Interviewer: The target is a bacterial protein, transcriptional regulator HTH-type FeoC domain-containing protein, with this sequence: MILTDIQVYLEKCGKISLAELALHFQMDANAMRPLLKRLIHKGRIRLMTGEKCTNCCNCASEMIEFYEWVGLSHS

The starting antibody Fv, numbered sequentially along each chain, is: VH: EVQLVESGGGLVQPGGSLRLSCAASGFTLSYYAMNWVRQAPGKGLEWVSWISRDGSSKYYADSVKGRFTISRDNAKNSLSLQMNSLRDEDTAVYYCARQFVEEDTAAFDVWGQGTTVTVSS VL: DIQMTQSPSSVSASVGDRVTITCRASQGIDNDLAWYQQKPGKAPKFLIYAASSLASGVPSRFSGSGSGTDFTLTISSLQPEDFATYYCLQDYDPTDTFGGGTKVEIK

Folding the sequences together gives this model.
Amino acid sequence: MILTDIQVYLEKCGKISLAELALHFQMDANAMRPLLKRLIHKGRIRLMTGEKCTNCCNCASEMIEFYEWVGLSHS
Amino acid sequence: EVQLVESGGGLVQPGGSLRLSCAASGFTLSYYAMNWVRQAPGKGLEWVSWISRDGSSKYYADSVKGRFTISRDNAKNSLSLQMNSLRDEDTAVYYCARQFVEEDTAAFDVWGQGTTVTVSS
Amino acid sequence: DIQMTQSPSSVSASVGDRVTITCRASQGIDNDLAWYQQKPGKAPKFLIYAASSLASGVPSRFSGSGSGTDFTLTISSLQPEDFATYYCLQDYDPTDTFGGGTKVEIK
């Protein structure tokens, strides 16, 4: 399942940009956003934008969409 | 005992504002996403809003978008719904509900008793 | 938005009857469906998640089935305490949507 693969990759990365996710999965960024919204709703990840993304490799002055793994499970 | 208790309902004129509160006890609110669900008199359930565990993401039903704001104060174990520009169709019992996630599906496992909002001229 | 069409809107049945309630989604939602029971003047009660998994403490006479677009809730032998209104909820996307409800009345 692509959704499971995205979740596993985000857990591994901890924090990653939408652009890097799109490149890794060879997907259009706009097609990826609905999948990421489902993961946000399930409490797996959160969206970070703007000045909060200081640890990014490309912290330009523009707003950049980043996603951070937050997880729910205590397994 | 796990509990949710809503408060802040009342009678308000169209165009007015009201702030609902939901107090959580018996569990740590910051571990859970939270929802508001409403039910107009004699009608079915309508989802209103959702907020993530840390408050970083919020979603709203189209019928309330731009008028209602969900927020949480995890230090006080509380959830809030700021309702502005109220309309007659906002008349309902308002419930807060805890999100339960299992098998990559969500449901609302703990509900409060509800607080009544009446919008009437 | 995903629309949930629930049927019938009401049903009258006797104690011991088998009752089936259906819910149809306007698009595929996998098994991302929950069922709730609500008695008059009370908050809803969580019954089923993931289309078919019973919540803790729910009697085994309740069962859920379906995937994709068509879902059913079945009460195998209706009891007096089961008169209530039942709602489905889709959880496929962040804008959750309830069905219109089915009122179960005991004759």

Designer: Every structure and outcome here reflects a prediction model's reading of the interface, not a measurement.

Interviewer: What happens with heavy-chain W50N and R53Y together?

Designer: The model rates that variant less likely to bind. In the parent sequence, both positions in CDR-H2 reach the target: Trp50 rests against target Ile40 and His41, while Arg53 hydrogen-bonds to the backbone of target Gly43 and Gly71 and lies against Leu72. The variant has no reliable placement. Losing the broad indole ring or arginine's hydrogen-bond donors could be responsible.

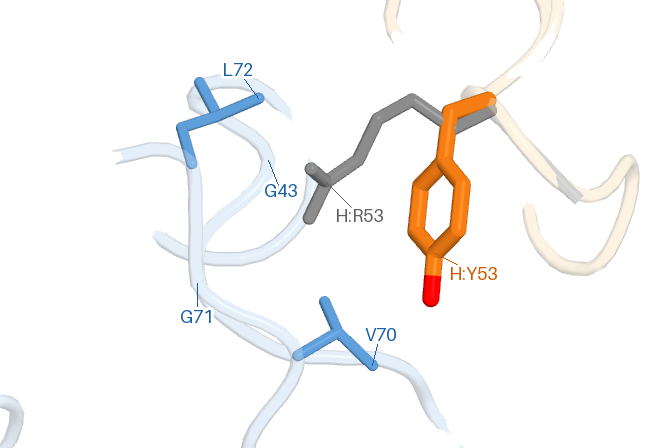
Heavy-chain R53Y is overlaid on the parent's pose near target Gly43, Val70, Gly71 and Leu72, with the old side chain gray, the new one orange and the target's residues blue. Each close-up shows one of several predicted models, with close polar atoms joined by dashes; a bond that most other predictions lack is treated as absent in the text.

Interviewer: What about heavy-chain D54E?

Designer: It is about as likely to bind, so the parent sequence stays. Asp54 in CDR-H2 forms a salt bridge with target Arg46, whereas glutamate, with the same charge and an extra methylene, only grazes it. That suggests the bridge is not essential.

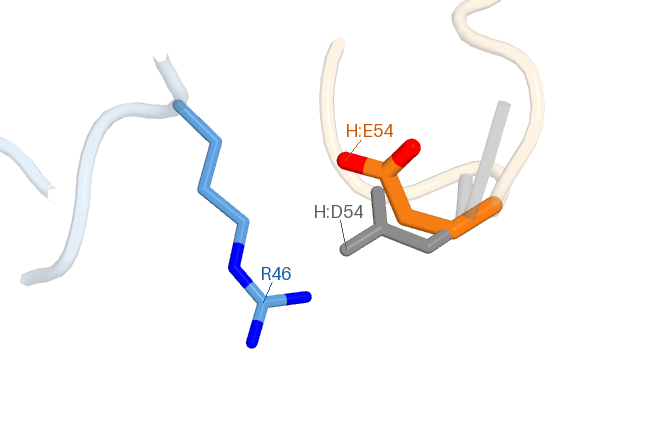
Heavy-chain D54E is shown beside target Arg46.

Interviewer: And heavy-chain V101P with light-chain D96K?

Designer: Predicted binding becomes less likely. Val101 in CDR-H3 sits against target Leu72, and Asp96 in CDR-L3 brushes target His41. Proline restricts the backbone and lysine reverses a charge. Either might disturb the fit, but the modelled complex is too uncertain to show how.

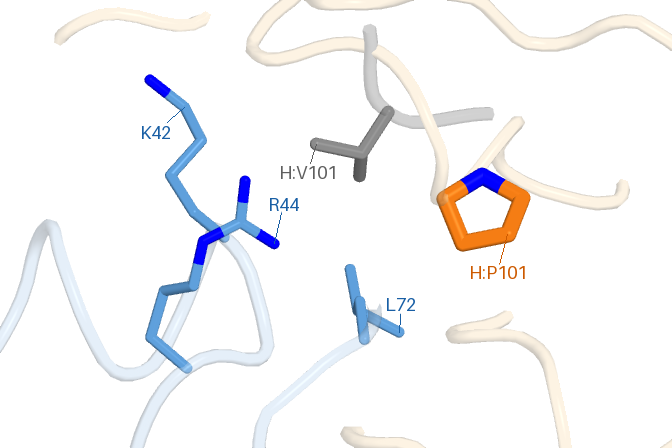
Heavy-chain V101P is overlaid on the parent's pose with target Lys42, Arg44 and Leu72.

Interviewer: How does heavy-chain S57T fare?

Designer: The modelled chance of binding is essentially unchanged. Ser57 in CDR-H2 only skims target Ile40 and Leu47. Threonine, with its added methyl group, settles against Ile40, and elsewhere heavy-chain Tyr31 gains contact with target His74. The extra packing brings no clear benefit, and the mutation is not kept.

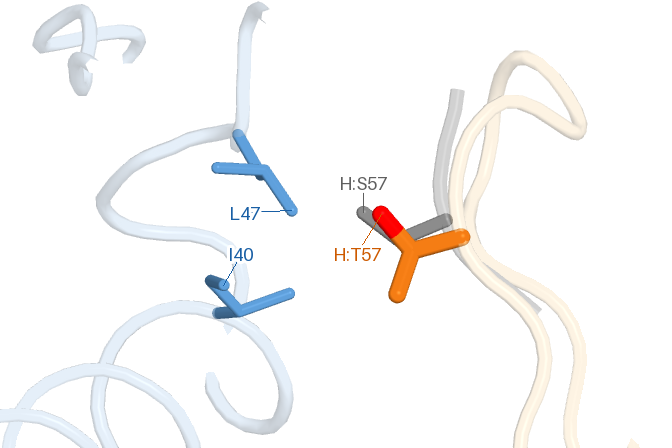
Heavy-chain S57T is shown with target Ile40 and Leu47.

Interviewer: Suppose that position takes heavy-chain S57K, alongside light-chain D96R?

Designer: That pair is less likely to bind, by the model. The serine near target Ile40 and Leu47 and the aspartate near target His41 both give way to long, positive side chains, and no dependable arrangement emerges. This face of the target is rich in lysine and arginine, so repulsion is plausible, as is crowding.

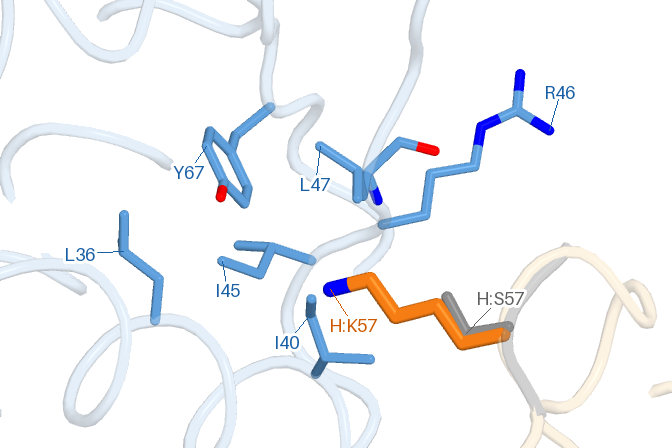
Heavy-chain S57K is overlaid on the parent's pose among target Leu36, Ile40, Ile45, Arg46, Leu47 and Tyr67.

Interviewer: What do heavy-chain V101S and light-chain P94L do?

Designer: They lower the predicted likelihood of binding. In the parent sequence, Pro94 in CDR-L3 nestles against Lys37 and His41 on a target helix, and heavy-chain Val101 meets target Leu72. The variant's contacts cannot be trusted. My inference is that leucine loosens a loop shaped by proline, that serine gives up useful nonpolar surface, or both.

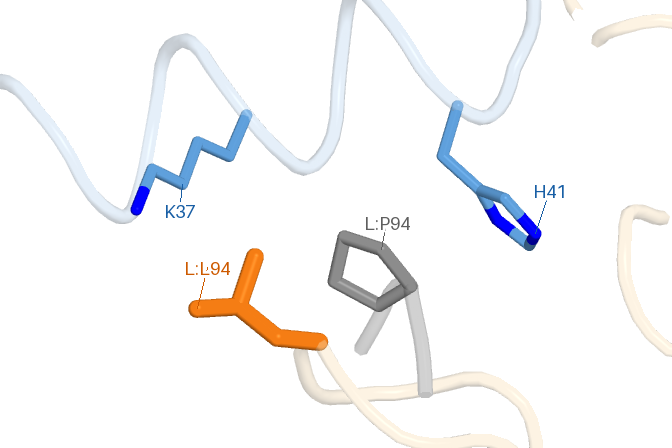
Light-chain P94L is overlaid on the parent's pose beside target Lys37 and His41.

Interviewer: What about heavy-chain V101P and D104N, both in CDR-H3?

Designer: This variant also comes out less likely to bind. Asp104 forms a salt bridge with target Arg44, and its backbone hydrogen-bonds to target Lys42. Asparagine removes the charge, while proline replaces the valine that touches target Leu72. The model cannot place the antibody with confidence, and this pair does not separate the two effects.

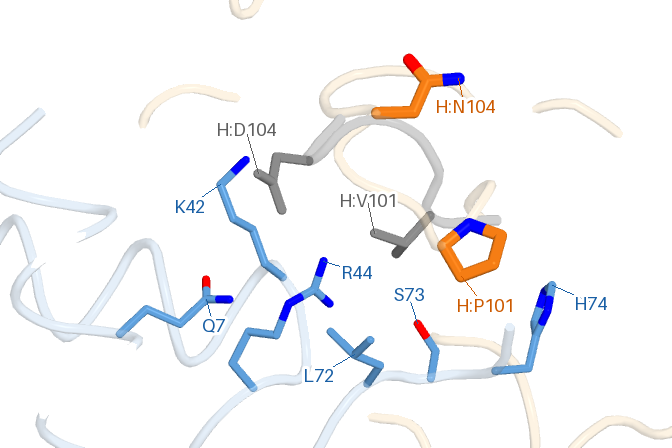
Heavy-chain V101P and D104N are shown with target Gln7, Lys42, Arg44, Leu72, Ser73 and His74.

Interviewer: And light-chain D91E with D96R?

Designer: Binding is less likely in the prediction. Both CDR-L3 aspartates lightly touch target His41, and Asp91 also skims target Lys42. The variant finds no convincing fit. Each variant with a positive residue at light-chain position 96 fares worse, which hints that the charge is unwelcome, although another mutation always accompanies it.

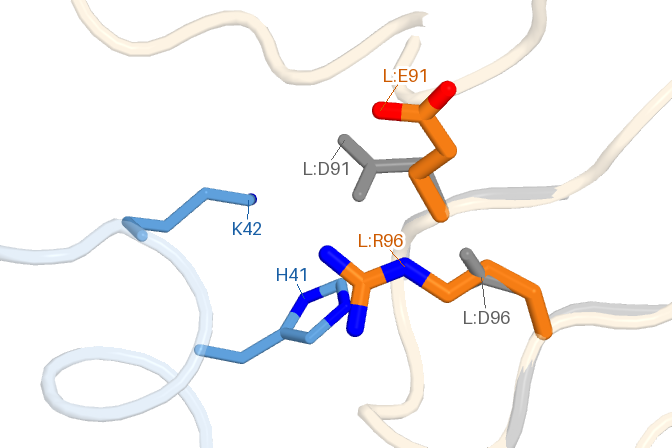
Light-chain D91E and D96R are overlaid on the parent's pose near target His41 and Lys42.

Interviewer: What does heavy-chain T105D do alone?

Designer: It makes the antibody less likely to bind, by the model, so the parent sequence is still the starting one. Thr105 in CDR-H3 just reaches target Lys42. An aspartate might seem a natural partner for that lysine, yet the variant has no trustworthy placement. The contacts do not explain why.

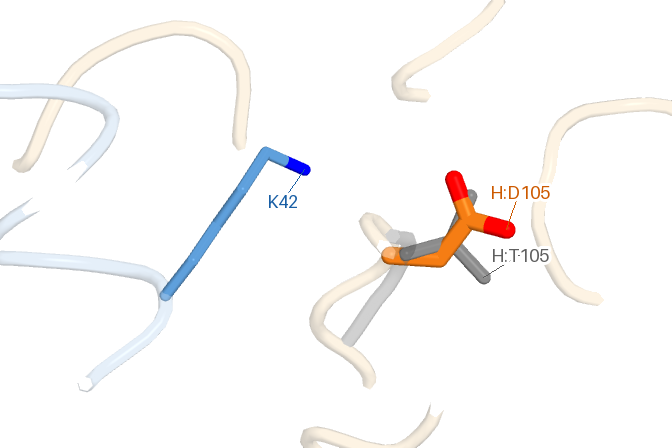
Heavy-chain T105D is shown beside target Lys42.

Interviewer: How about heavy-chain Y59F with light-chain D96E?

Designer: This variant is more likely to bind, by the model, and becomes the parent sequence. Tyr59 in CDR-H2 only grazes target Lys37 and Ile40, but phenylalanine, lacking the hydroxyl, lies against both and against His41. On the light chain, Glu96 hydrogen-bonds to target His41 and presses against it, where aspartate hardly reaches. A less polar ring and a longer acid both appear to suit this helix, though neither can be credited alone.

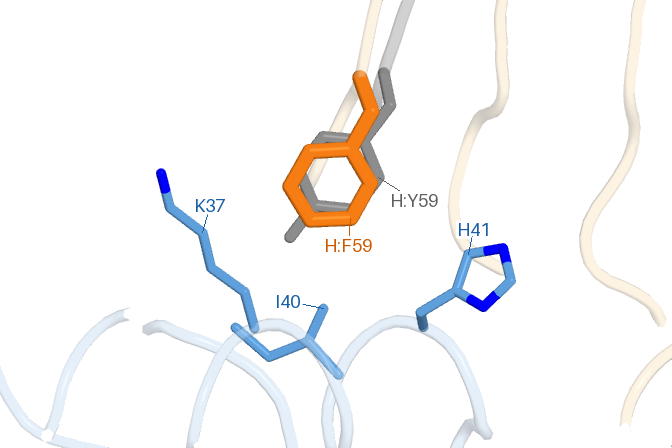
Heavy-chain Y59F is shown with target Lys37, Ile40 and His41.

Interviewer: From there, what happens with heavy-chain G55S and D104N?

Designer: The predicted likelihood of binding rises, and both mutations carry forward. Position 55 in CDR-H2 has no lasting target contact as glycine or serine. Asn104 trades the salt bridge with target Arg44 for a hydrogen bond and loses its backbone bond to target Lys42. Meanwhile, light-chain Asp91 gains a salt bridge with Lys42. The benefit may come from the loops settling differently. It also suggests that proline is the likelier problem when D104N is paired with V101P, although the parent sequences differ.

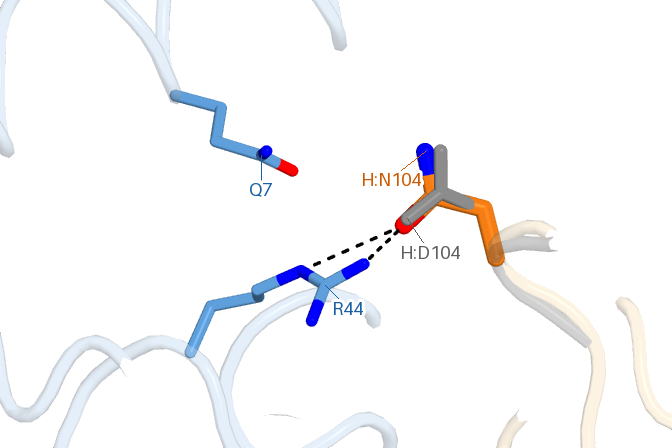
Heavy-chain D104N is shown with target Gln7 and Arg44.

Interviewer: What about heavy-chain Q99H?

Designer: The model finds it more likely to bind, so it joins the parent sequence. Gln99 in CDR-H3 hydrogen-bonds to the backbone of target His41, whereas histidine packs against that residue. The backbone of heavy-chain Glu103 also gains a hydrogen bond to target Arg44. A compact ring may fill the space beside His41 better and help position the loop.

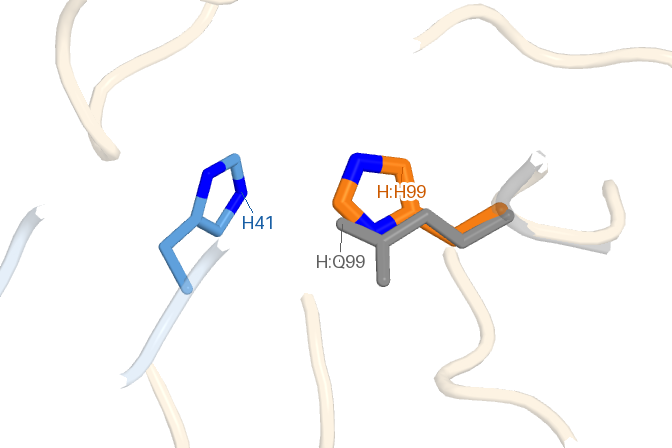
Heavy-chain Q99H is shown beside target His41.

Interviewer: And light-chain D32L?

Designer: Binding becomes far less likely, by the model. In the current parent sequence, Asp32 in CDR-L1 forms a salt bridge with target Lys42. Leucine is roughly similar in shape but cannot pair with a charge, and the complex no longer has a reliable arrangement. As a lone mutation, it points to that charge pairing as an important anchor.

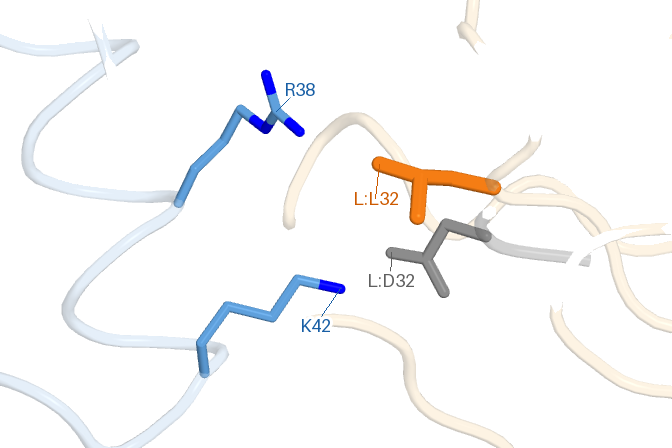
Light-chain D32L is shown with target Arg38 and Lys42.

Interviewer: What comes of light-chain D91Q and E96Y?

Designer: That variant is predicted to be much less likely to bind. Asp91 hydrogen-bonds to target His41 and holds target Lys42 through a salt bridge and a backbone hydrogen bond. Gln91 offers only a bond from its backbone to His41. Tyr96 keeps the hydrogen bonding and packing that glutamate has with His41.

Elsewhere, heavy-chain His99 switches from packing against target His41 to bonding with its backbone, heavy-chain Asn104 gains a backbone bond to target Lys42, and light-chain Pro94 loses contact with target Arg38. I suspect the missing salt bridge, but tyrosine's bulk could contribute.

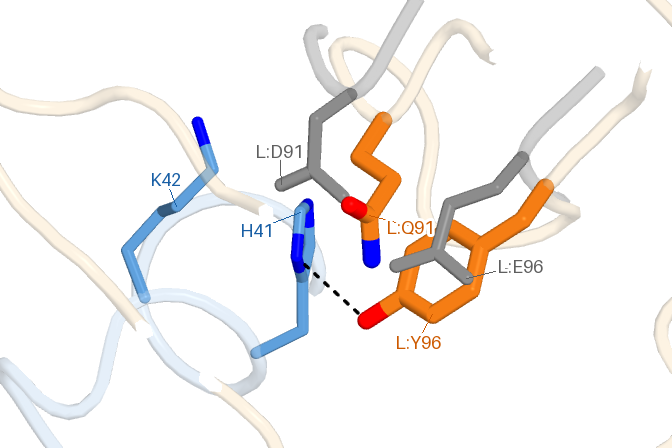
Light-chain D91Q and E96Y are shown with target His41 and Lys42.

Interviewer: How does heavy-chain Y31R compare?

Designer: Its modelled chance of binding is far lower. Tyr31 in CDR-H1 brushes target Ser73 and His74, and arginine makes similarly faint contact with His74 and Ser75. Heavy-chain Ala106 also loses its packing against target Lys42. The local contacts do not explain so large a drop, so the effect may be indirect.

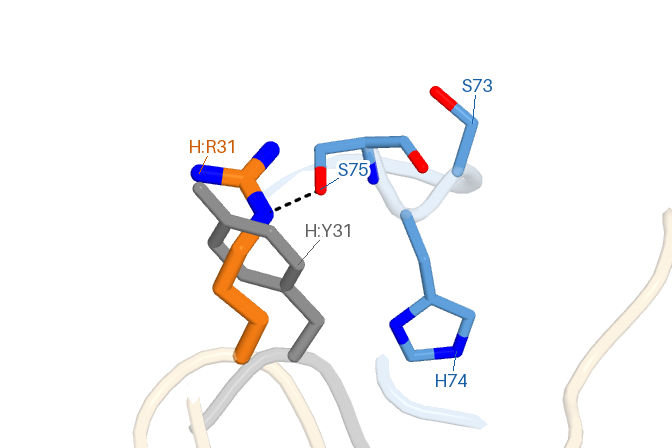
Heavy-chain Y31R is shown with target Ser73, His74 and Ser75.

Interviewer: And heavy-chain Y31N together with V101L?

Designer: The model judges this one far less likely to bind too. Asn31 loses even tyrosine's light touch on the target. Val101, which in this parent sequence rests against target Lys42, becomes a leucine that only skims target His41, Lys42 and Leu72. Lys42 also loses its packing with heavy-chain Ala106 and its salt bridge with light-chain Asp91. A looser hold on that lysine is a plausible cause, whichever mutation drives it.

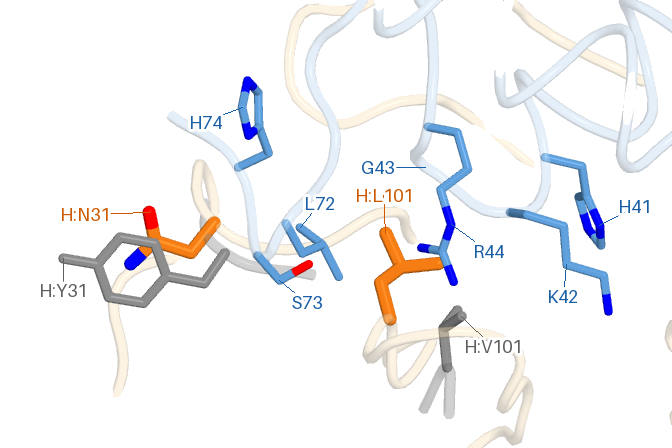
Heavy-chain V101L and Y31N are shown with target His41, Lys42, Gly43, Arg44, Leu72, Ser73 and His74.

Interviewer: What does heavy-chain S56I do?

Designer: It leaves predicted binding about equally likely and is not kept. Serine and isoleucine at this CDR-H2 position both make only glancing contact with target Arg46 and Leu47, so the added nonpolar bulk seems to find nothing to fill.

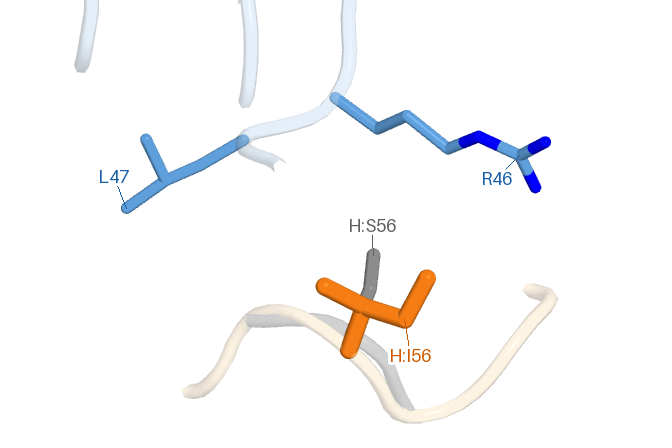
Heavy-chain S56I is shown with target Arg46 and Leu47.

Interviewer: Which design is best overall?

Designer: The one carrying heavy-chain G55S, Y59F, Q99H and D104N with light-chain D96E. By the model, it is far more likely to bind than the starting antibody, with moderate confidence in the interface.

Its sequence is: VH: EVQLVESGGGLVQPGGSLRLSCAASGFTLSYYAMNWVRQAPGKGLEWVSWISRDSSSKFYADSVKGRFTISRDNAKNSLSLQMNSLRDEDTAVYYCARHFVEENTAAFDVWGQGTTVTVSS VL: DIQMTQSPSSVSASVGDRVTITCRASQGIDNDLAWYQQKPGKAPKFLIYAASSLASGVPSRFSGSGSGTDFTLTISSLQPEDFATYYCLQDYDPTETFGGGTKVEIK

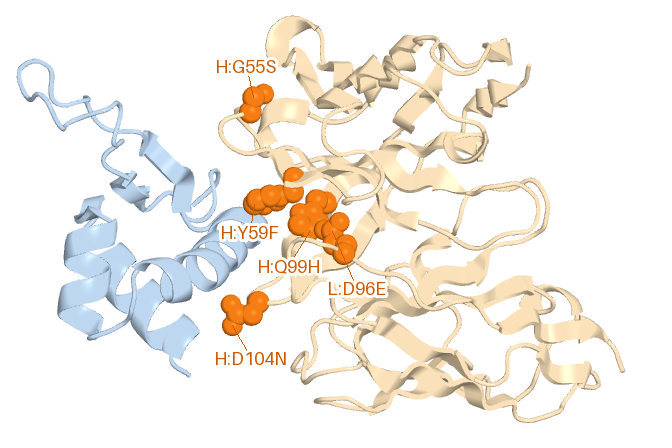
The whole final complex is shown with the target pale blue, the antibody pale orange and side chains that differ from the start as orange spheres.

Interviewer: So what does this target want from a binder?

Designer: The predictions favor a close fit around the target helix from Lys37 to Lys42. Heavy-chain Trp50 and Phe59 supply aromatic surface for target Ile40 and His41, light-chain Pro94 rests along the helix, and light-chain Tyr92 packs and hydrogen-bonds with target Arg38. Target His41 also takes a ring at heavy-chain position 99 and a hydrogen bond from light-chain Glu96. For target Lys42, the model favors acids at light-chain positions 32 and 91, with small nonpolar side chains at heavy-chain positions 101 and 106.

The predictions argue against removing those acids or replacing heavy-chain Tyr31. On the weaker evidence of paired mutations, they also disfavor a positive charge at light-chain position 96 and replacing heavy-chain Val101. Negative charge seems to need precise placement, since aspartate at heavy-chain position 105 hurts and the one at 104 is dispensable. Heavy-chain positions 54, 56 and 57 tolerate glutamate, isoleucine and threonine respectively, with no predicted gain.